Residue changes in a nanobody against a glycogen-binding domain

The target is the AMP-activated protein kinase glycogen-binding domain-containing protein from Oxymonadida, and the binder is a nanobody, with residues numbered sequentially along each chain.

Target sequence: MSGEFLTNHLDIAVEFHPTPLRIDFICSFDGWQKHPLFYDLERRRWVICFDNFPTGTYQCKFCIDDQFWVCLDNLKKTTDKDGNVNNVITV

Starting nanobody sequence: QVQLVESGGGSVQAGGSLRLSCAASGNTSSLKQMGWFRQGPGKEREGVASIIIRIDYTYYTDSVKGRFTISQDNAKNTIYLQMNSLKPEDTAMYFCAGSRDGYIGSINEGSFKYWGRGTQVTVSS

Backbone model:
């Protein structure tokens, strides 16, 4: 019988109209790697889900069509040392 | 320093239309997002619509979807709010707002730093 670790889900949904070609999630948890969101046609939302997201507090941002960096306005925000506004998530 | 000046407010009967304008002046290159807020009698100010200047993103609060349209004329540093099928509930002081950052998903007053003085819209039955 193997040991089992508690897993953290991180689910993010973004409403964006009119729909862009792509939205990427970028986060401090893995060194700011791009993770593309999936468009859920039924709910008309961009979503990304992680099953094994490490516990902690992280900064993140979203990139629209590889061109524009934005924050989700309904999530917490902070300003980093360089003056950039990022979202804050706690898992 | 950015200055925002609204115009186009007035009185109209229910079912009518109005078009609001907001001209931006000063350091307009610092603006990334602009929007409209409104404050009705005895109510808190609420977001109505927003537009990100460099991309094709618009957002509307549910109560105005299908009736209001936000647009921009970048050559004039101006945004507009076309308000159709007006209802008495749309009666409010309408404010233009601006931000140096881009926000999506909702319209929060705290995310906007620059504000106009407002223009009154009154819709009678």
């Amino acid at each position: 019988m193997s040991g089992e670790f508690l897993t953290n889900h991180l689910d993010i949904a973004v409403e964006f109209h009119p729909t862009p070609l792509r939205i990427d999630f970028i986060c401090s948890f893995d060194g700011w790697q791009k993770h593309p969101l999936f468009y859920d046609l039924e709910r008309r939302r961009w979503v990304i889900c992680f099953d094994n997201f490490p516990t902690g507090t992280y900064q993140c941002k979203f990139c629209i069509d590889d061109q524009f960096w934005v924050c989700l306005d309904n999530l917490k925000k902070t300003t980093d040392k360089d003056g950039n506004v990022n979202n804050v998530i706690t898992v | 320093q950015v200055q925002l000046v609204e115009s186009g407010g007035g009185s109209v009967q229910a079912g009518g239309s109005l078009r609001l304008s907001c001209a931006a002046s000063g350091n307009t290159s610092s603006l990334k997002q602009m929007g409209w807020f409104r404050q009705g009698p005895g109510k808190e100010r609420e977001g109505v619509a927003s537009i990100i200047i460099r991309i094709d993103y618009t957002y509307y609060t549910d109560s105005v979807k299908g009736r209001f349209t936000i647009s921009q004329d970048n050559a004039k540093n101006t945004i507009y709010l076309q308000m159709n099928s007006l209802k008495p509930e749309d009666t409010a002081m309408y404010f233009c707002a601006g931000s140096r950052d881009g926000y999506i998903g909702s319209i929060n007053e705290g995310s906007f730093k620059y504000w106009g003085r407002g223009t009154q819209v009154t819709v009678s039955s």

Every structure, contact and binding outcome below was computed, and nothing was measured in a laboratory.

Trial 1 made three changes to the starting nanobody, all in its third CDR, one of the three variable loops: G102L, I107R and N108L. The result was a large predicted loss, so the start remained the current lead. In the start, the binder's Gly102 paired backbone to backbone with the target's Cys71, Ile107 grazed the target's Asp73, and Asn108 held Asp73 through hydrogen bonds from both its backbone and its side chain. The model could not place the variant reliably, so no new contacts can be read. One likely contributor is polarity, since the leucine side chain at 108 cannot hydrogen bond to Asp73, but the three changes were not separated.

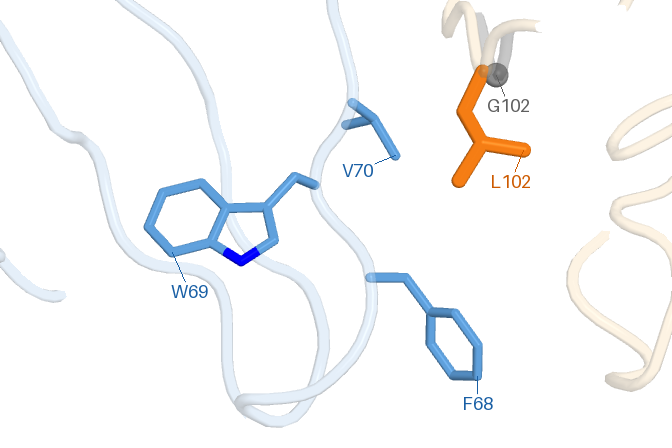
The G102L change, with the old side chain in gray, the new one in orange, and target residues Phe68, Trp69 and Val70 in blue. These views use one predicted model apiece and draw its polar contacts as dashes; the description keeps to bonds found in a majority of the models.

Trial 2 tested S111N and K113N, near the end of the third CDR. By the model, this version was much less likely to bind, and the current lead stayed the same. The binder's Ser111 had hydrogen bonded to the target's Asp73, while Lys113 had no lasting contact with the target. Again no dependable placement emerged. Serine and asparagine are both polar, so the old contacts do not explain the size of the drop.

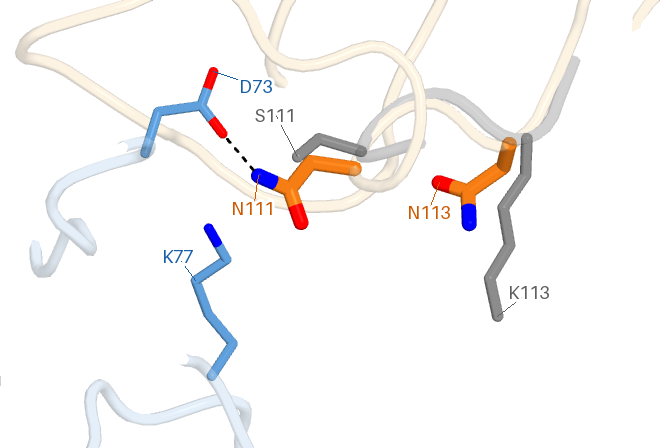
The S111N and K113N changes, shown with target residues Asp73 and Lys77.

Trial 3 combined R54L in the second CDR with I104V and S111N in the third. It brought another large predicted loss, and the start was kept. The binder's Arg54 had lain against the target's Phe68. Ile104 had sat among the target's Val14, Phe16, Val70 and Leu72, with its backbone paired to Cys71 and Asp73, and Ser111 had bonded to Asp73. The variant's pose was too uncertain to show what replaced these. Valine is smaller than isoleucine, so it may have filled that greasy patch less well, though the other two changes could also have mattered.

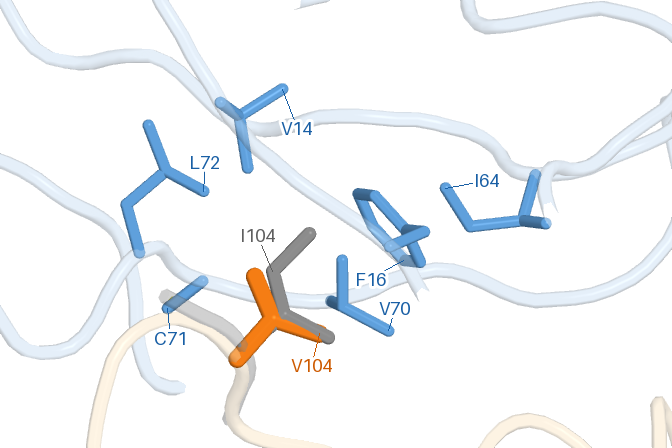
The I104V change, shown with target residues Val14, Phe16, Ile64, Val70, Cys71 and Leu72.

Trial 4 introduced I53P in the second CDR and D101E at the beginning of the third. The model gave this pair a large predicted gain, and it became the current lead, so both changes were carried forward. Residue 53 had no steady contact with the target before or after. At 101, the aspartate had rested against the target's Val85, and the glutamate did the same. Glutamate keeps the negative charge on a longer side chain, but the listed contacts did not change, so they do not explain the gain or say which change produced it.

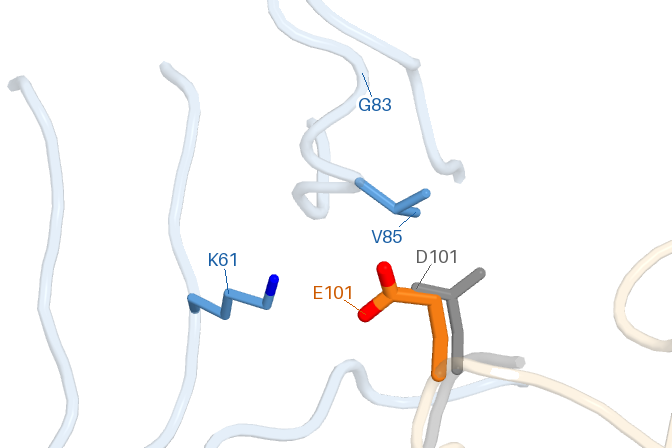
The D101E change, shown with target residues Lys61, Gly83 and Val85.

Trial 5 added L31I, in the first CDR, and S111N to the new lead. It was a predicted loss, though not one of the large ones, and the lead did not change. Residue 31 had no steady contact with the target in either version. Asn111 kept the hydrogen bond to the target's Asp73 that Ser111 had made, and the binder's Ser106 gained one to the same residue. The contacts therefore leave the loss unexplained.

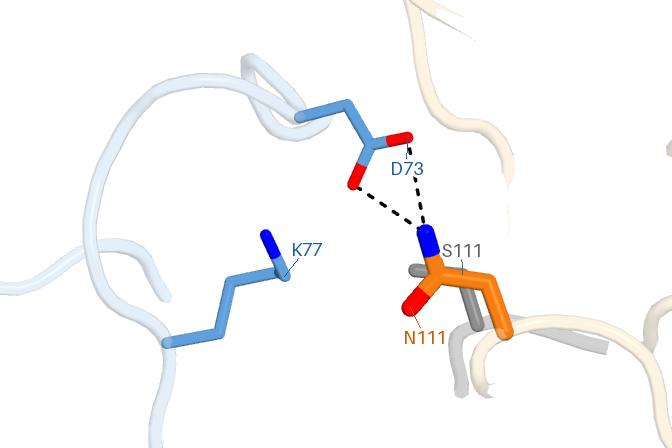
The S111N change, shown with target residues Asp73 and Lys77.

Trial 6 paired T58L, in the second CDR, with G102M in the third. The variant was much less likely to bind, by the model, and was not kept. Thr58 had only brushed the target's His17, and Leu58 lost even that. Met102 kept the backbone pairing with Cys71 and added contact with the target's Phe68 and Val70. Meanwhile, the binder's Lys32 and Ile52 lost their places against Phe68. The larger methionine side chain may have crowded them out.

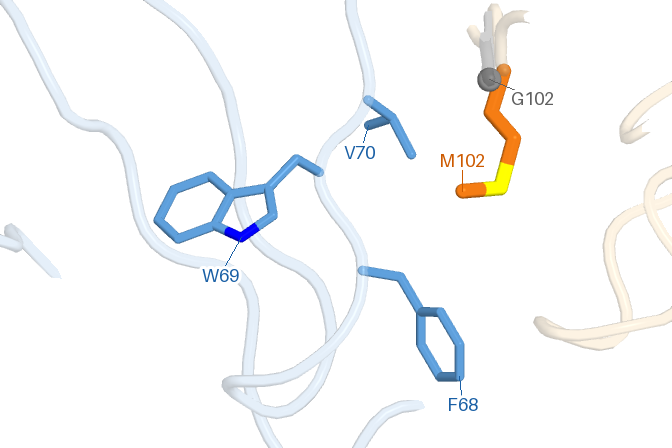
The G102M change, shown with target residues Phe68, Trp69 and Val70.

Trial 7 made Y57W and T58S in the second CDR and I107H in the third. A large predicted loss followed, leaving the current lead in place. Trp57 still stacked against the target's Phe16, as Tyr57 had. Ser58 touched His17 and Pro18 only lightly, and His107, like Ile107, just grazed Asp73. The one listed loss was the packing of the binder's Asn108 against Asp73. That seems a small shift for so large a drop, so the cause remains open.

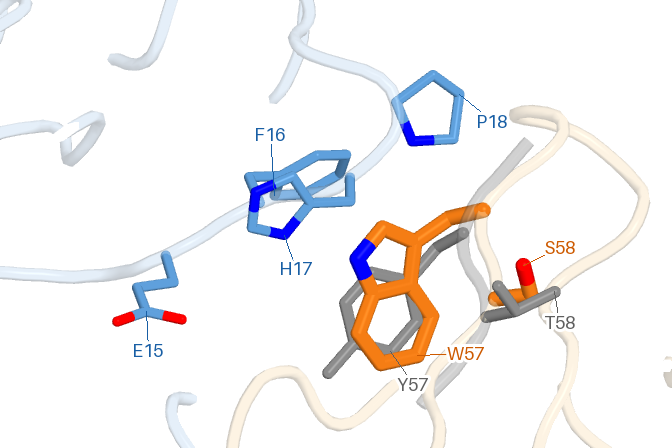
The Y57W and T58S changes, shown with target residues Glu15, Phe16, His17 and Pro18.

Trial 8 put I55L and Y57W in the second CDR together with S111N in the third. The model again predicted a large loss, and the lead stood. Ile55 had covered the target's Phe16, Ile64 and Phe68, whereas Leu55 kept only the last two. Trp57 held Phe16 and also reached Val14. Asn111 kept its bond to Asp73, and Ser106 gained one, but Asn108 lost several of its contacts with that same aspartate. The weakened hold of Asn108 may have contributed, although no single change can be blamed.

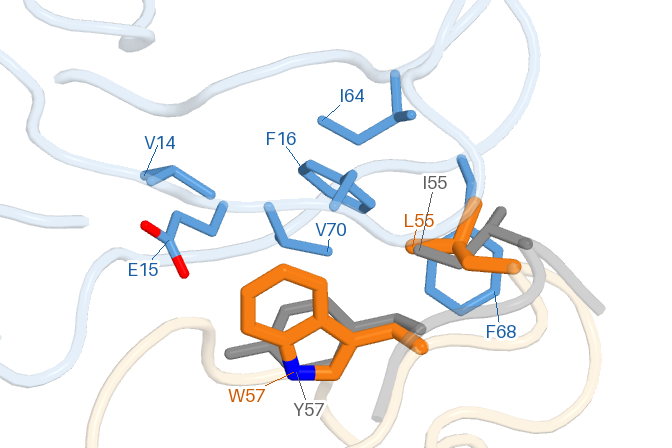
The I55L and Y57W changes, shown with target residues Val14, Glu15, Phe16, Ile64, Phe68 and Val70.

Trial 9 tried G110A and S111N, neighbors in the third CDR. This was a large predicted loss, and neither change was carried forward. Residue 110 made no lasting contact with the target as glycine or as alanine. Asn111 preserved the bond to Asp73, and Ser106 added another. Asn108, however, lost its side-chain hydrogen bond to the backbone of Asp73 and its packing there. Alanine is slightly larger than glycine, which may have disturbed the loop nearby, but the contacts cannot confirm it.

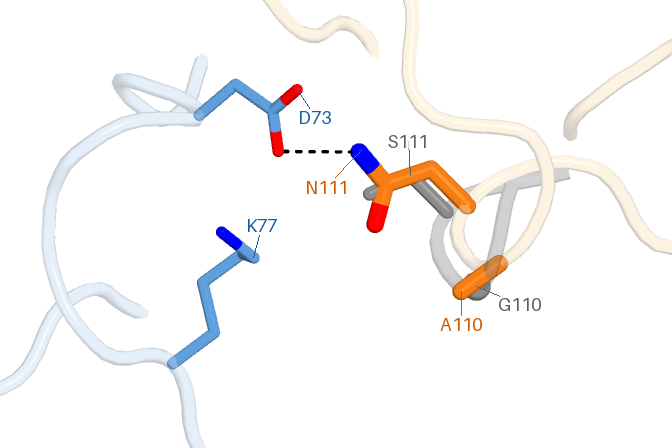
The S111N and G110A changes, shown with target residues Asp73 and Lys77.

Trial 10 made G102A and S106T, both in the third CDR. By the model, the result was much less likely to bind, so the lead was unchanged. Ala102 kept the backbone pairing with Cys71 and gained contact with Phe68 and Val70, while Thr106 brushed Asp73 and Asn74 just as Ser106 had. On contacts alone the variant looks no poorer. One possibility is that position 102 has little room for any side chain, even a small one.

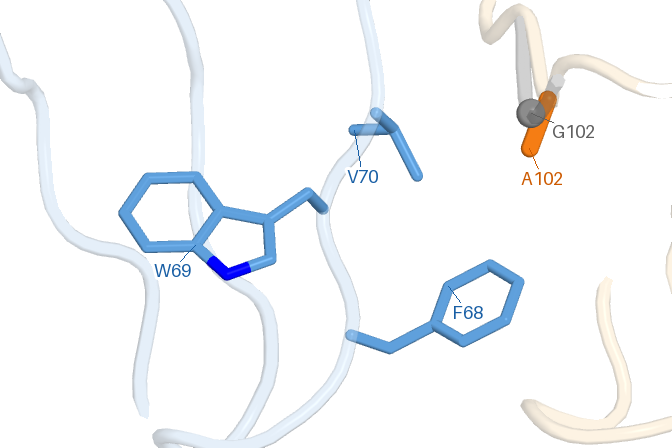
The G102A change, shown with target residues Phe68, Trp69 and Val70.

Trial 11 changed I55L in the second CDR and N108S and S111D in the third. Another large predicted loss resulted, and the lead was retained. Leu55 kept only Phe68 of the three target residues that Ile55 had covered. Ser108 gave up every contact with Asp73 and bonded instead to the backbone of the target's Gly83. Asp111 merely skimmed Asn84, and the binder's Tyr103 no longer packed on Asp73. Repulsion between two negative charges, Asp111 and the target's Asp73, may have helped loosen this end of the interface.

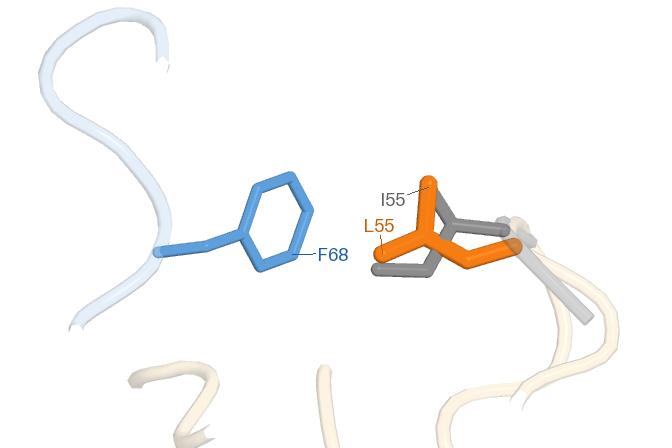
The I55L change, with the old binder laid onto the new pose, shown with target residue Phe68.

Trial 12 combined D56N in the second CDR with I104V and S106H in the third. The model predicted a large loss, and the current lead held. Asp56 had lightly touched the target's His17 and Pro18, and Ser106 had done the same with Asp73 and Asn74. Ile104 was the substantial contact, buried among Val14, Phe16, Val70 and Leu72. No trustworthy pose was available for the variant. As before, the smaller valine may have left that patch less well filled, but it was not tested alone.

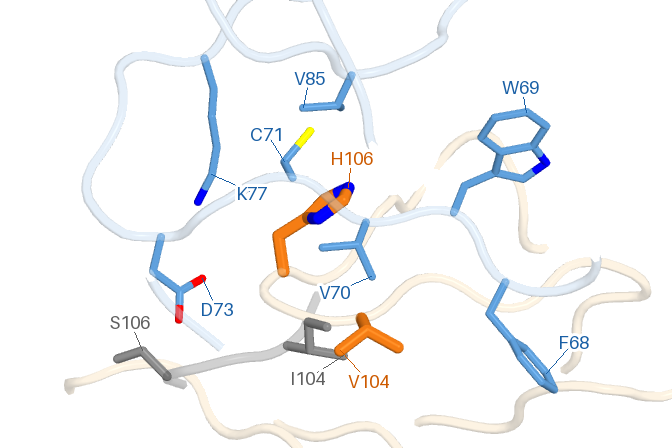
The I104V and S106H changes, shown with target residues Phe68, Trp69, Val70, Cys71, Asp73, Lys77 and Val85.

Trial 13 introduced S106G, S111N and F112Y, all in the third CDR. It gave a predicted gain, and the design became the current lead with all three changes carried forward. Gly106 still brushed Asp73 and Asn74, and residue 112 had no steady contact either way. Asn111 hydrogen bonded to both the side chain and the backbone of Asp73 and also packed on the target's Lys77, while the backbone of Ile107 gained a bond to Asp73. Asparagine's larger polar side chain may have helped it reach more of the target. Because S111N had fallen short in other company, the gain belongs to the set of three.

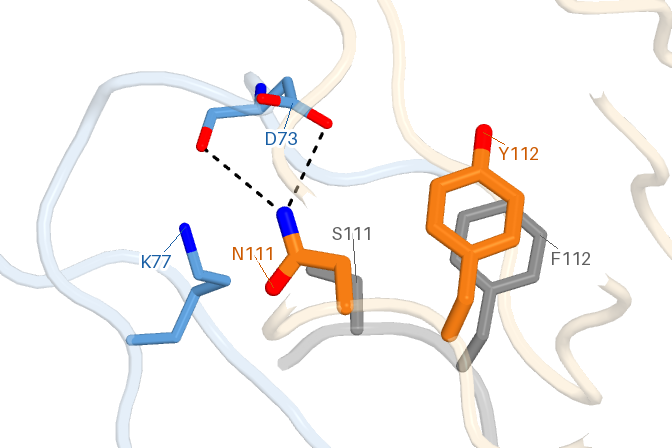
The S111N and F112Y changes, shown with target residues Asp73 and Lys77.

Trial 14 changed K32W in the first CDR, and E101M and G105D in the third. The outcome was a large predicted loss, so the lead stayed put. In that lead, Lys32 lay against Phe68, Glu101 against Val85, and the backbone of Gly105 bonded to the target's Asn74. The model gave no reliable placement for the replacements. Asp105 would bring a negative charge near the target's Asp73, which may be unfavorable, but the other two changes are equally open to suspicion.

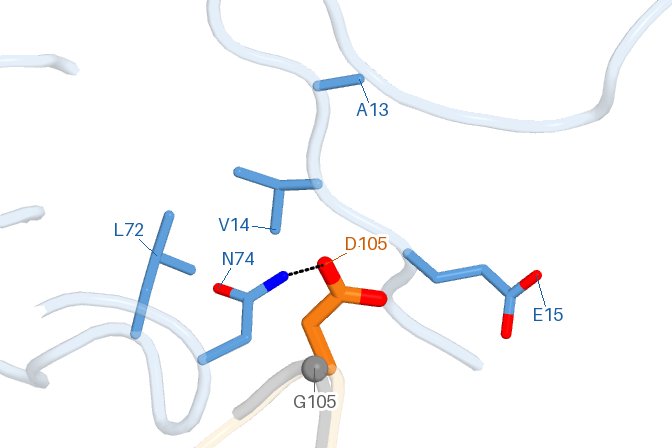
The G105D change, shown with target residues Ala13, Val14, Glu15, Leu72 and Asn74.

Trial 15 made I55Y in the second CDR, and Y103G and G105S in the third. This version was much less likely to bind, by the model, and was set aside. Ile55 had covered Phe16, Ile64 and Phe68, Tyr103 had packed on Cys71, Asp73 and Lys77, and Gly105 had bonded through its backbone to Asn74. The new pose was too uncertain to interpret. Glycine has no side chain to replace the broad tyrosine, so the loss of that packing is a plausible part of the result.

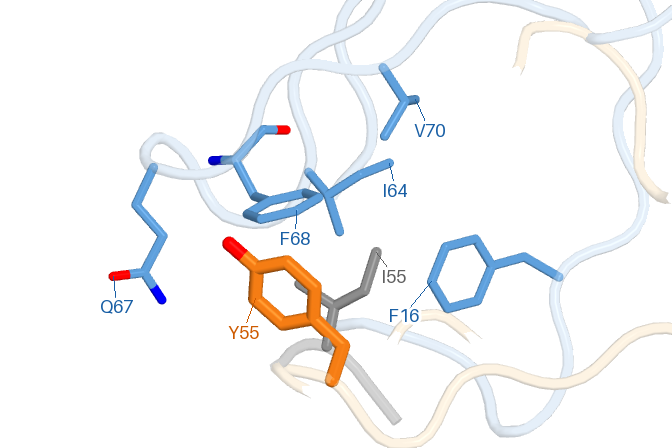
The I55Y change, with the variant laid onto the earlier design's pose, shown with target residues Phe16, Ile64, Gln67, Phe68 and Val70.

Trial 16 brought together K32L in the first CDR, Y57P in the second and I104F in the third. It was a large predicted loss, and the lead was not replaced. Lys32 had rested on Phe68, Tyr57 on Phe16, and Ile104 among Val14, Phe16, Val70 and Leu72. Once more, no settled pose showed what the new residues would do. Phenylalanine is bulkier than isoleucine and may not fit the space that Ile104 filled, though the changes at 32 and 57 came with it.

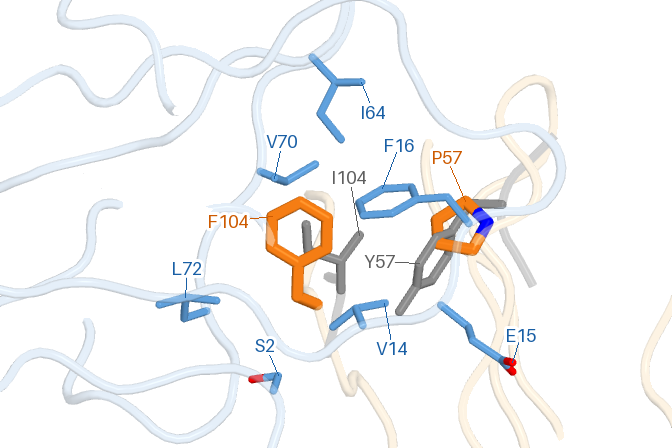
The I104F and Y57P changes, shown with target residues Ser2, Val14, Glu15, Phe16, Ile64, Val70 and Leu72.

The best design overall was the one from trial 13, which carries I53P, D101E, S106G, S111N and F112Y. Compared with the start, it showed a large predicted gain.

Final nanobody sequence: QVQLVESGGGSVQAGGSLRLSCAASGNTSSLKQMGWFRQGPGKEREGVASIIPRIDYTYYTDSVKGRFTISQDNAKNTIYLQMNSLKPEDTAMYFCAGSREGYIGGINEGNYKYWGRGTQVTVSS

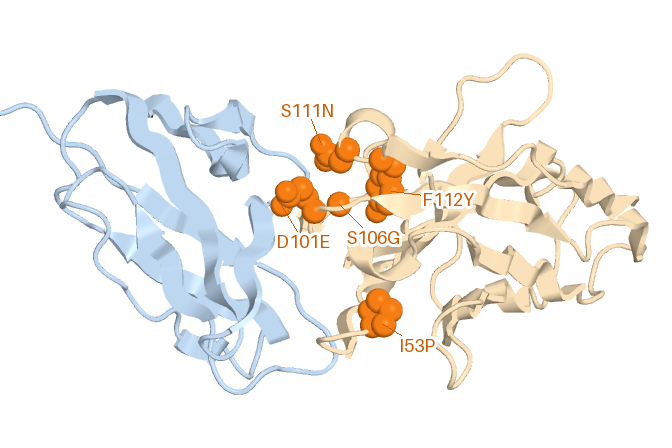
The whole final complex, with the target in pale blue, the binder in pale orange, and the side chains that differ from the start as orange spheres.

For this target, the predictions favor a binder that joins a greasy center to a polar edge. At the center, the binder's Ile104 and Ile55 cover the target's Val14, Phe16, Ile64, Phe68, Val70 and Leu72. Both positions seem to want isoleucine: valine or phenylalanine at 104, and leucine or tyrosine at 55, appeared only in designs that lost ground. Tyr57 adds an aromatic contact with Phe16. Tryptophan kept that contact, but neither design containing it improved. Gly102 is best left without a side chain, as alanine, methionine and leucine all came with large predicted losses.

At the edge, the target's Asp73 calls for polar partners, chiefly Asn108, with Tyr103 packing alongside. Leucine and serine at 108 both fared poorly, and an added negative charge at 111 is best avoided. Asparagine at 111 is favored only alongside Gly106 and Tyr112, since it lost in every other combination tried. Glutamate suits position 101, beside Val85, and Lys32 and Gly105 are safer unchanged. Nearly all of these lessons come from changes made together, so each is a lead for single-change tests rather than a settled rule.